# Covering Greasy Patches and Strand Edges on a Phage Tail Protein

Burying a hydrophobic patch is favorable, but burying a polar group without giving it a partner is costly. This site on a phage tail protein from a Pseudomonadota bacterium posed both problems, mixing aromatic rings with charged side chains and exposed strand edges.

Target sequence: MIYRNFYKTISDGTIDLDSDTIKVMLCDGSYVPDISHEFKSHITGEVTGTGYTAGGATLANKSIVLDGNESKFDADDVIWGGSTLTARFAVMYASTGVDATSPLIGVWDFGSDKSTNNSAFELTWSSTGILRFKAAA

Starting 68-residue minibinder: KQELIYDNLLEGLASIDYDNEIYKKFIKELKKAKSIKARQKIFAKMFENFEPLFKDVIELPPLKVKLV

Backbone model:
Amino acid sequence: MIYRNFYKTISDGTIDLDSDTIKVMLCDGSYVPDISHEFKSHITGEVTGTGYTAGGATLANKSIVLDGNESKFDADDVIWGGSTLTARFAVMYASTGVDATSPLIGVWDFGSDKSTNNSAFELTWSSTGILRFKAAA
Amino acid sequence: KQELIYDNLLEGLASIDYDNEIYKKFIKELKKAKSIKARQKIFAKMFENFEPLFKDVIELPPLKVKLV
């Protein structure tokens, strides 16, 4: 699910996927995804546990490339090694260093609680990318 | 590389068959814009007036969770 305000922030230059720090955080099942949420400060239920740092992980090796008639945003997979945590959602946002001004991008629902016990929690992005921007046919 | 996104947003929005003269005027203005900042301003105005159409031009692919 894409947060409603992301359509504005990506199009008006508030978010620059090339240069901005893009992070992904984990939330437990107490979070209720709300399309109208706009900033990291609106997010509740961030997980705690060994191997996890509050705020989540920063995307590494980000790229924007053409894939057919669409642009795809991609990056390295994300891994929390040696982790002990339970998560239901991943939330992506652009970090300004201040939660109240860090705009939200999207949220993925894992469909059920996913747990690690001193093991790796990995998010593997689709081969079609993290985000796709459609072009005219 | 951010310009690739703006190019695709323009083309995606232009491909929507939406019969509205104000919307069509924004598309023409986007096509004429010569700077990144001019395009960003036009996109912001389009979002304010035609927000529901923007949902059709960006996709969020699924991810996989691996527990090792």
């Amino acid at each position: 699910m894409i947060y409603r305000n992301f359509y504005k922030t990506i199009s008006d230059g508030t978010i620059d996927l090339d240069s901005d720090t893009i992070k992904v955080m984990l939330c437990d099942g107490s979070y209720v995804p709300d399309i109208s949420h706009e900033f990291k400060s609106h997010i509740t239920g961030e997980v705690t546990g060994t191997g996890y740092t509050a705020g989540g992980a920063t995307l590494a090796n980000k790229s924007i490339v053409l894939d057919g008639n669409e642009s795809k945003f991609d990056a390295d997979d994300v891994i929390w090694g040696g982790s002990t945590l339970t998560a239901r959602f991943a939330v992506m946002y652009a970090s300004t260093g201040v939660d109240a001004t860090s705009p939200l991008i999207g949220v993925w629902d894992f469909g059920s609680d996913k747990s690690t016990n001193n093991s790796a929690f990995e998010l593997t992005w689709s081969s079609t990318g993290i985000l796709r921007f459609k072009a005219a046919a | 590389k951010q310009e690739l996104i703006y190019d695709n947003l323009l083309e995606g929005l232009a491909s929507i068959d939406y019969d509205n003269e104000i919307y069509k005027k924004f598309i023409k203005e986007l096509k004429k814009a010569k700077s990144i900042k001019a395009r960003q301003k036009i996109f912001a105005k389009m979002f304010e007036n035609f927000e529901p159409l923007f949902k059709d031009v960006i996709e969020l692919p699924p991810l996989k969770v691996k527990l090792v």

A script chose each step's mutations and applied them to the parent, the best design so far. All structures and outcomes here were computed, not measured.

## Step 1: L9F, Q40E, E51V

Binder Leu9 touched target Ser11, Gln40 lay against target Asp12 and Gly13, and Glu51 formed a salt bridge with target Arg4. Together the mutations weakened the predicted interaction, so the parent stayed.

Phe9 added target Ile10 and Phe133, but Val51 held no steady contact. Losing the salt bridge may have hurt, as may placing acidic Glu40 beside target Asp12.

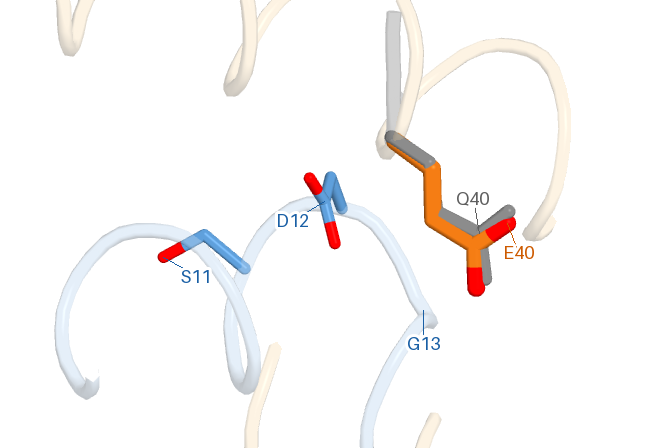
Q40E near target Ser11, Asp12 and Gly13, with the old side chain gray, the new one orange and target residues blue. These views use one predicted model apiece and draw its polar contacts as dashes; the text counts only contacts that most of the models share.

## Step 2: K1D, L4Y

At the binder's N-terminus, Lys1 contacted target Asp18 and Ile64, while Leu4 rested on target Ile64 and Leu66. Predicted affinity rose, making this the new parent.

Tyr4 also covered target Val65, and Asp1 formed a backbone hydrogen bond with target Ile64. These additions apparently outweighed having Asp1 near the like charge of target Asp18.

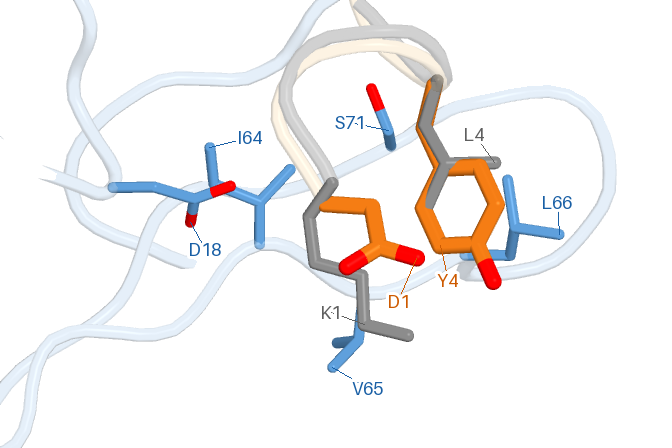
L4Y and K1D with target Asp18, Ile64, Val65, Leu66 and Ser71.

## Step 3: F47M, P62G, K66E

Binder Phe47 sat on target Tyr7 and Lys8, Pro62 grazed target Trp108 and Ser126, and Lys66 paired backbones with target Glu122. Per the model, recognition was probably unchanged, and the parent was kept.

Met47 retained both partners, Gly62 hydrogen-bonded to target Ser126, and Glu66 to target Thr124. Repulsion from target Glu122 and the loss of binder Glu51's salt bridge may have offset those gains.

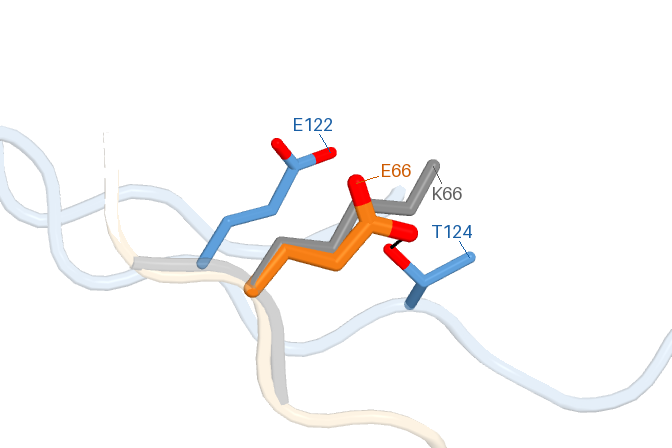
K66E beside target Glu122 and Thr124.

## Step 4: E51Q, F54Q

In the binder's fourth helix, Glu51 paired with target Arg4 and Phe54 leaned on target Tyr7. The variant showed a predicted loss of affinity and was dropped.

Gln51 found no lasting partner, and Gln54 only brushed target Arg4. Neutral, polar glutamine seemingly replaced neither the charge nor the hydrophobic surface.

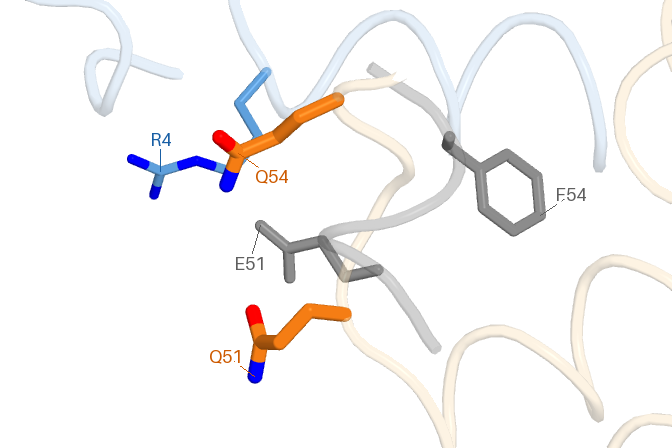
F54Q and E51Q near target Arg4, with the old binder laid onto the new pose.

## Step 5: N8S, K66R

Binder Asn8 hydrogen-bonded to target Ser71 and the Phe133 backbone, while Lys66 lay along target Glu122. The model said the interface strengthened, and the variant became the parent.

Ser8 bonded to both the backbone and side chain of target Ser71, whose backbone contacts there were joined by a hydrogen bond from binder Tyr4's main chain. Arg66 stayed against target Glu122. A compact hydroxyl may fit this spot well, though neither mutation was tested alone.

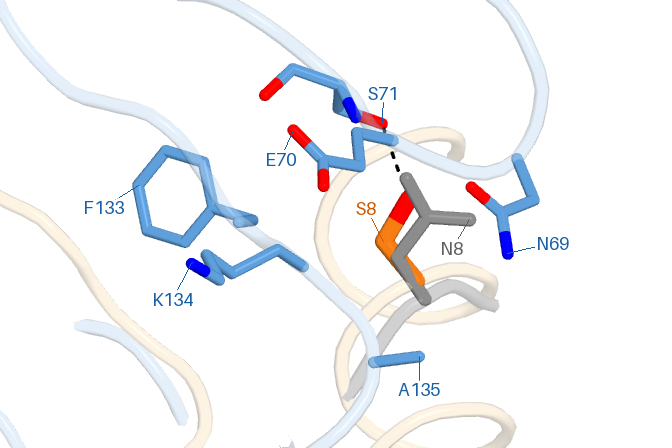
N8S among target Asn69, Glu70, Ser71, Phe133, Lys134 and Ala135.

## Step 6: D56L, P61Q, L63A

Binder Asp56 skimmed target Ala135 and Ala136. Pro61 contacted target Trp108, Leu131 and Arg132, and Leu63 nestled among target Trp108, Phe110, Leu123 and Trp125. The predicted interaction grew stronger, and all three mutations were carried forward.

Gln61 hydrogen-bonded to target Thr128 and paired backbones with target Ile130, while binder Pro62 paired with target Ser126. Unlike proline, glutamine has a backbone NH to donate, which plausibly helped. Ala63 kept only the tryptophans, and Leu56 made little contact.

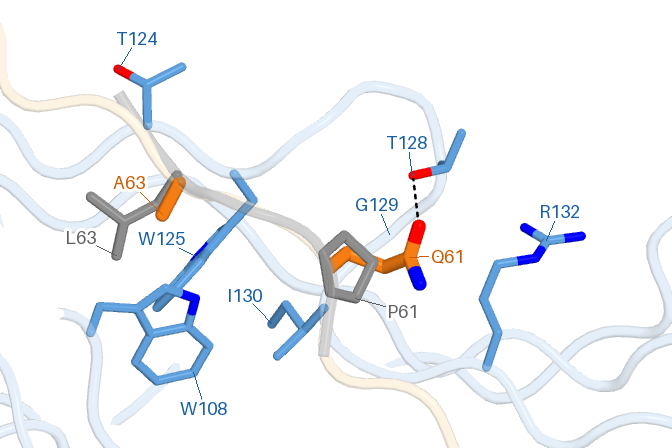
P61Q and L63A with target Trp108, Thr124, Trp125, Thr128, Gly129, Ile130 and Arg132.

## Step 7: L9M, F54I

Binder Leu9 touched target Ser11, and Phe54 met target Tyr7. Modelled affinity rose, giving a new parent.

Met9 moved onto target Phe133, and Ile54 kept the Tyr7 contact, suggesting that position 54 needed hydrophobic surface more than a ring. Phe9 had also reached Phe133 in step 1, so that contact was no guarantee of improvement.

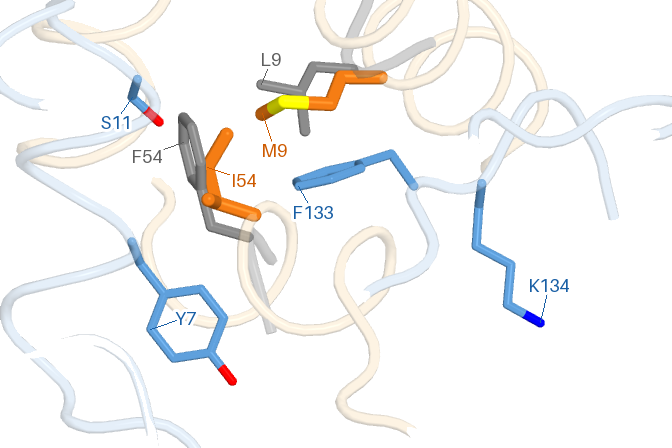
L9M and F54I with target Tyr7, Ser11, Phe133 and Lys134.

## Step 8: S8Q, R66L

Binder Ser8 hydrogen-bonded to target Ser71, and Arg66 formed a salt bridge with target Glu122 in this parent. Per the model, recognition was probably severely impaired, so the parent stood.

Gln8 still bonded to Ser71, and Leu66 kept its backbone pairing without the salt bridge. Binder Tyr4 lost target Ile64 and Ser71, and Met9 lost target Phe133. The first helix may have been unsettled, but neither mutation could be blamed alone.

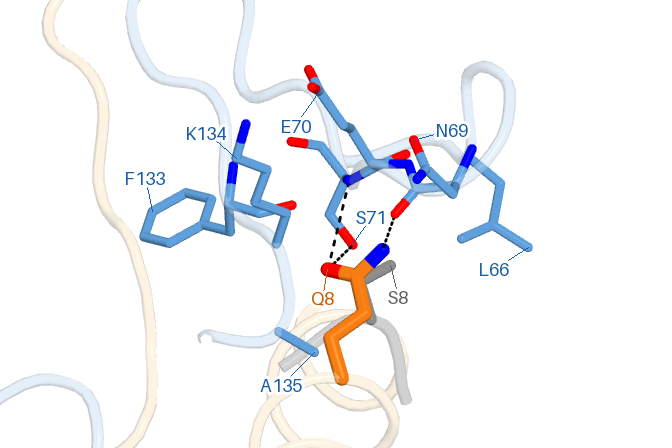
S8Q with target Leu66, Asn69, Glu70, Ser71, Phe133, Lys134 and Ala135.

## Step 9: R66I, L67V

Binder Arg66 paired with target Glu122, and Leu67 lay on target Lys114 and Phe121. Predicted affinity came out about level, and the parent remained.

Ile66 preserved the backbone bond, while Val67 added target Ser115 and Thr116. Both β-branched residues suit strands, and the salt bridge appeared dispensable in this combination.

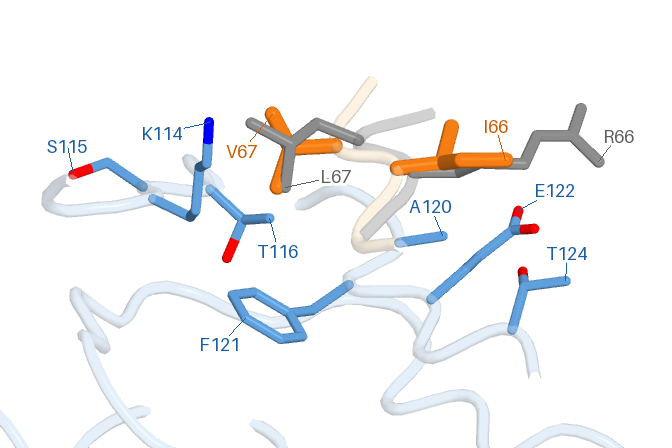
L67V and R66I with target Lys114, Ser115, Thr116, Ala120, Phe121, Glu122 and Thr124.

## Step 10: D1I, V57E

Binder Asp1 and Val57 made backbone hydrogen bonds with target Ile64 and Lys134, respectively. The modelled interface weakened drastically, and the variant was discarded.

The binder could not be placed with confidence, so there were no reliable contacts to explain the result.

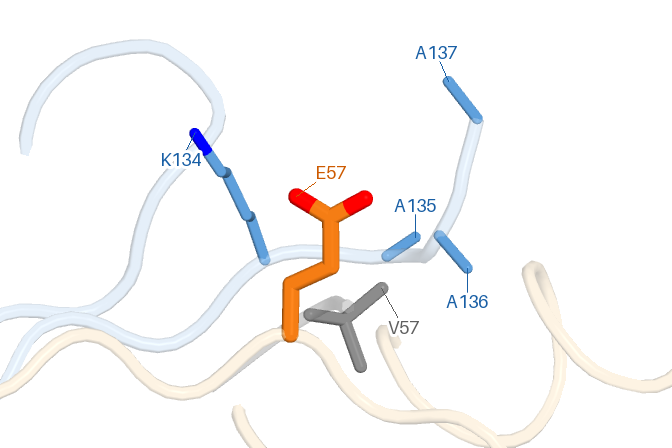
V57E with target Lys134, Ala135, Ala136 and Ala137.

## Step 11: K55V, I58A, L60M

Binder Lys55 touched target Tyr7 near Arg4, Ile58 spanned target Tyr7 and Phe133, and Leu60 sat among target Met1, Ile2, Trp108 and Leu131. The predicted interaction weakened, leaving the parent in place.

Val55 stayed on Tyr7 and Met60 added target Val107, but Ala58 and binder Ile54 both lost Tyr7. Thinner coverage of that ring was a plausible cause.

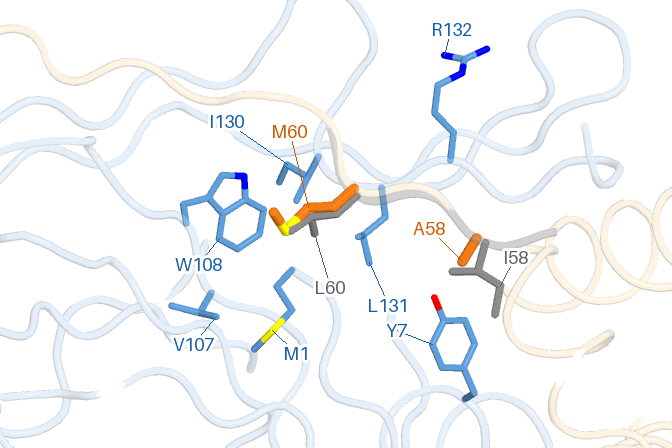
L60M and I58A with target Met1, Tyr7, Val107, Trp108, Ile130, Leu131 and Arg132.

## Step 12: E11A, F43G, L56E

Binder Glu11 rested on target Ala135, Phe43 covered target Ser11, and Leu56 grazed target Lys134. Computed affinity fell sharply, and none of the mutations was kept.

Ala11 lost steady contact, Gly43 scarcely reached Ser11, and Glu56 only skimmed target Ala136. Glycine removed a large side chain and may also have destabilized the binder's third helix.

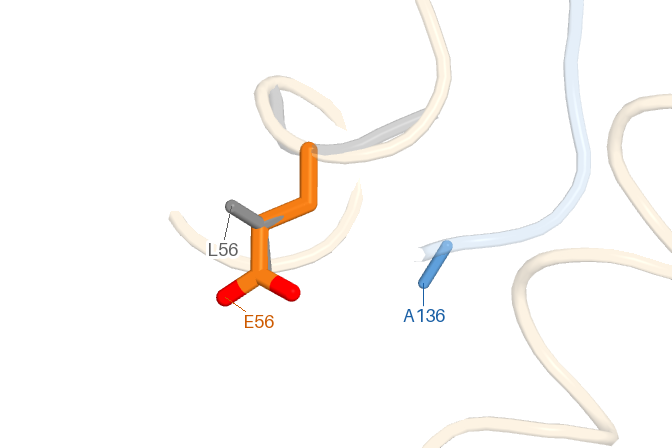
L56E beside target Ala136.

## Step 13: K55E, V68T

Binder Lys55 lay on target Tyr7 near positive Arg4, while Val68 paired backbones with target Ala120 and touched Glu122. Per the model, recognition probably held steady, so the parent was retained.

Glu55 kept Tyr7 and removed the like-charge pairing, and Thr68 kept the backbone bond but left Glu122. The effects were presumably small or offsetting.

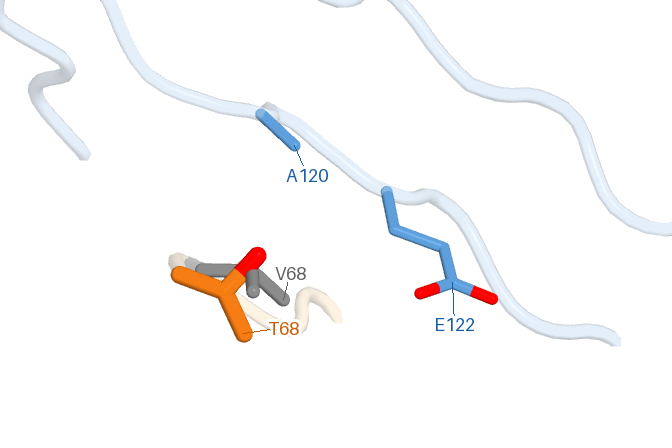
V68T with target Ala120 and Glu122.

## Step 14: E51N, I58A

Binder Glu51 held target Arg4, and Ile58 bridged target Tyr7 and Phe133. The variant brought a large predicted loss and was set aside.

Asn51 had no stable partner, Ala58 retained only Phe133, and binder Leu60 lost target Leu131. Every variant altering position 51 or 58 had fared worse, suggesting that both mattered, although neither was changed alone.

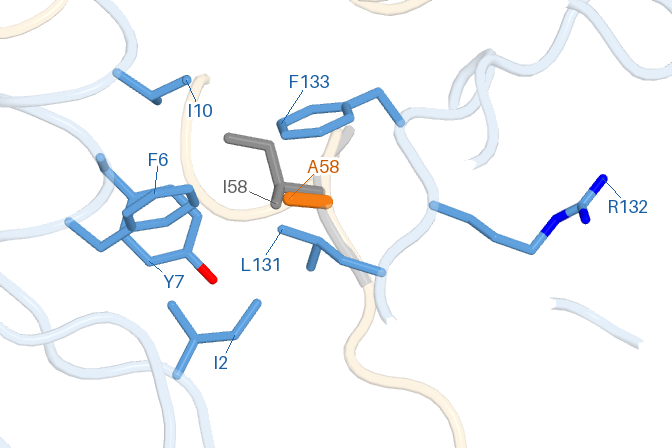
I58A with target Ile2, Phe6, Tyr7, Ile10, Leu131, Arg132 and Phe133.

## Step 15: Q2N, S8Q

Binder Gln2 hydrogen-bonded to the backbones of target Ile15 and Leu17, and Ser8 to target Ser71. The model left the interface about as strong as before, and the parent stayed.

Asn2 bonded to target Asp16, while Gln8 lay against target Leu66, Glu70, Ser71 and Phe133. Glutamine was therefore tolerable here, and step 8's drop probably depended on the combination.

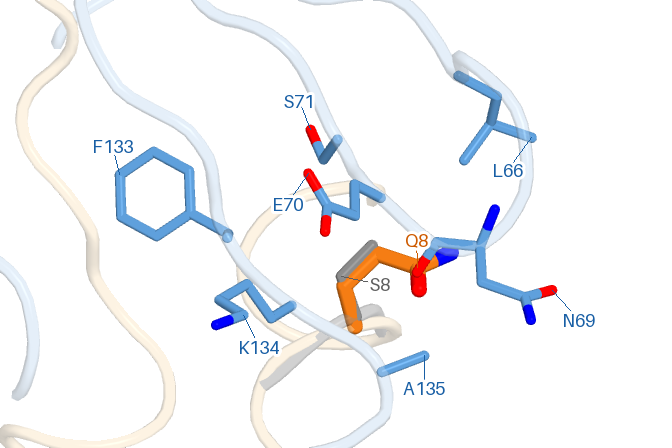
S8Q among target Leu66, Asn69, Glu70, Ser71, Phe133, Lys134 and Ala135.

## Step 16: I5W, S8L

Binder Ile5 fitted among target Ile10, Ile64 and Phe133, and Ser8 bonded to target Ser71. The predicted interaction was much weaker, so both mutations were rejected.

Trp5 spread onto target Asp16, Leu17 and Asp18, and Leu8 reached target Ala135 through Ala137 without bonding to Ser71. Binder Asp1 lost its bond to target Ile64. The extra bulk likely displaced the first helix.

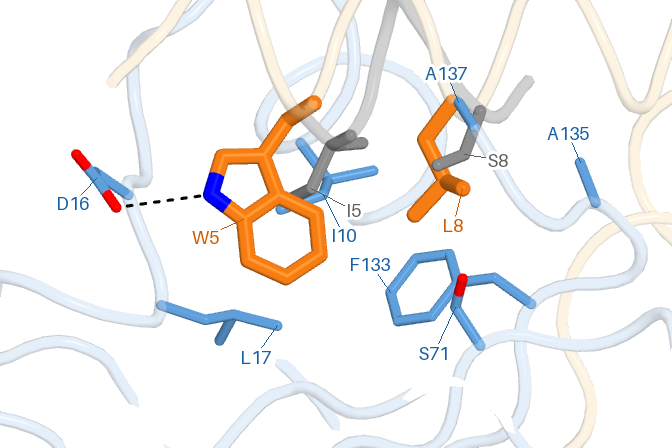
I5W and S8L with target Ile10, Asp16, Leu17, Ser71, Phe133, Ala135 and Ala137, with the old binder laid onto the new pose.

## What this target wants

The best design came from step 7 and carried K1D, L4Y, N8S, L9M, F54I, D56L, P61Q, L63A and K66R. Its interface was confidently modelled and predicted to be far better than the starting one.

Final sequence: DQEYIYDSMLEGLASIDYDNEIYKKFIKELKKAKSIKARQKIFAKMFENFEPLIKLVIELQPAKVRLV

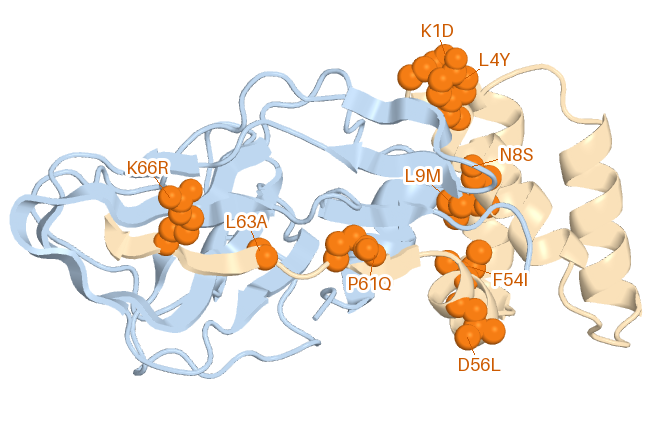
The final complex, with the target pale blue, the binder pale orange and the changed side chains as orange spheres.

The predictions favored hydrophobic coverage of the target's rings: binder Ile54 and Ile58 on Tyr7, Ile5 and Met9 on Phe133, and Leu60 on Trp108. In the first helix they favored Tyr4 over target Ile64 through Leu66, and a polar residue at position 8, such as serine, beside target Ser71. They also favored an acid at binder position 51, facing target Arg4.

The binder's C-terminal stretch held on through backbone pairing, including Gln61 with target Ile130, while positions 66 to 68 tolerated several side chains.

Since mutations always came in groups, the warnings are inferences. The predictions argued against shrinking binder Ile58 or Phe43, neutralizing Glu51, making position 54 polar, crowding positions 5 and 8 together, and combining D1I with V57E or S8Q with R66L.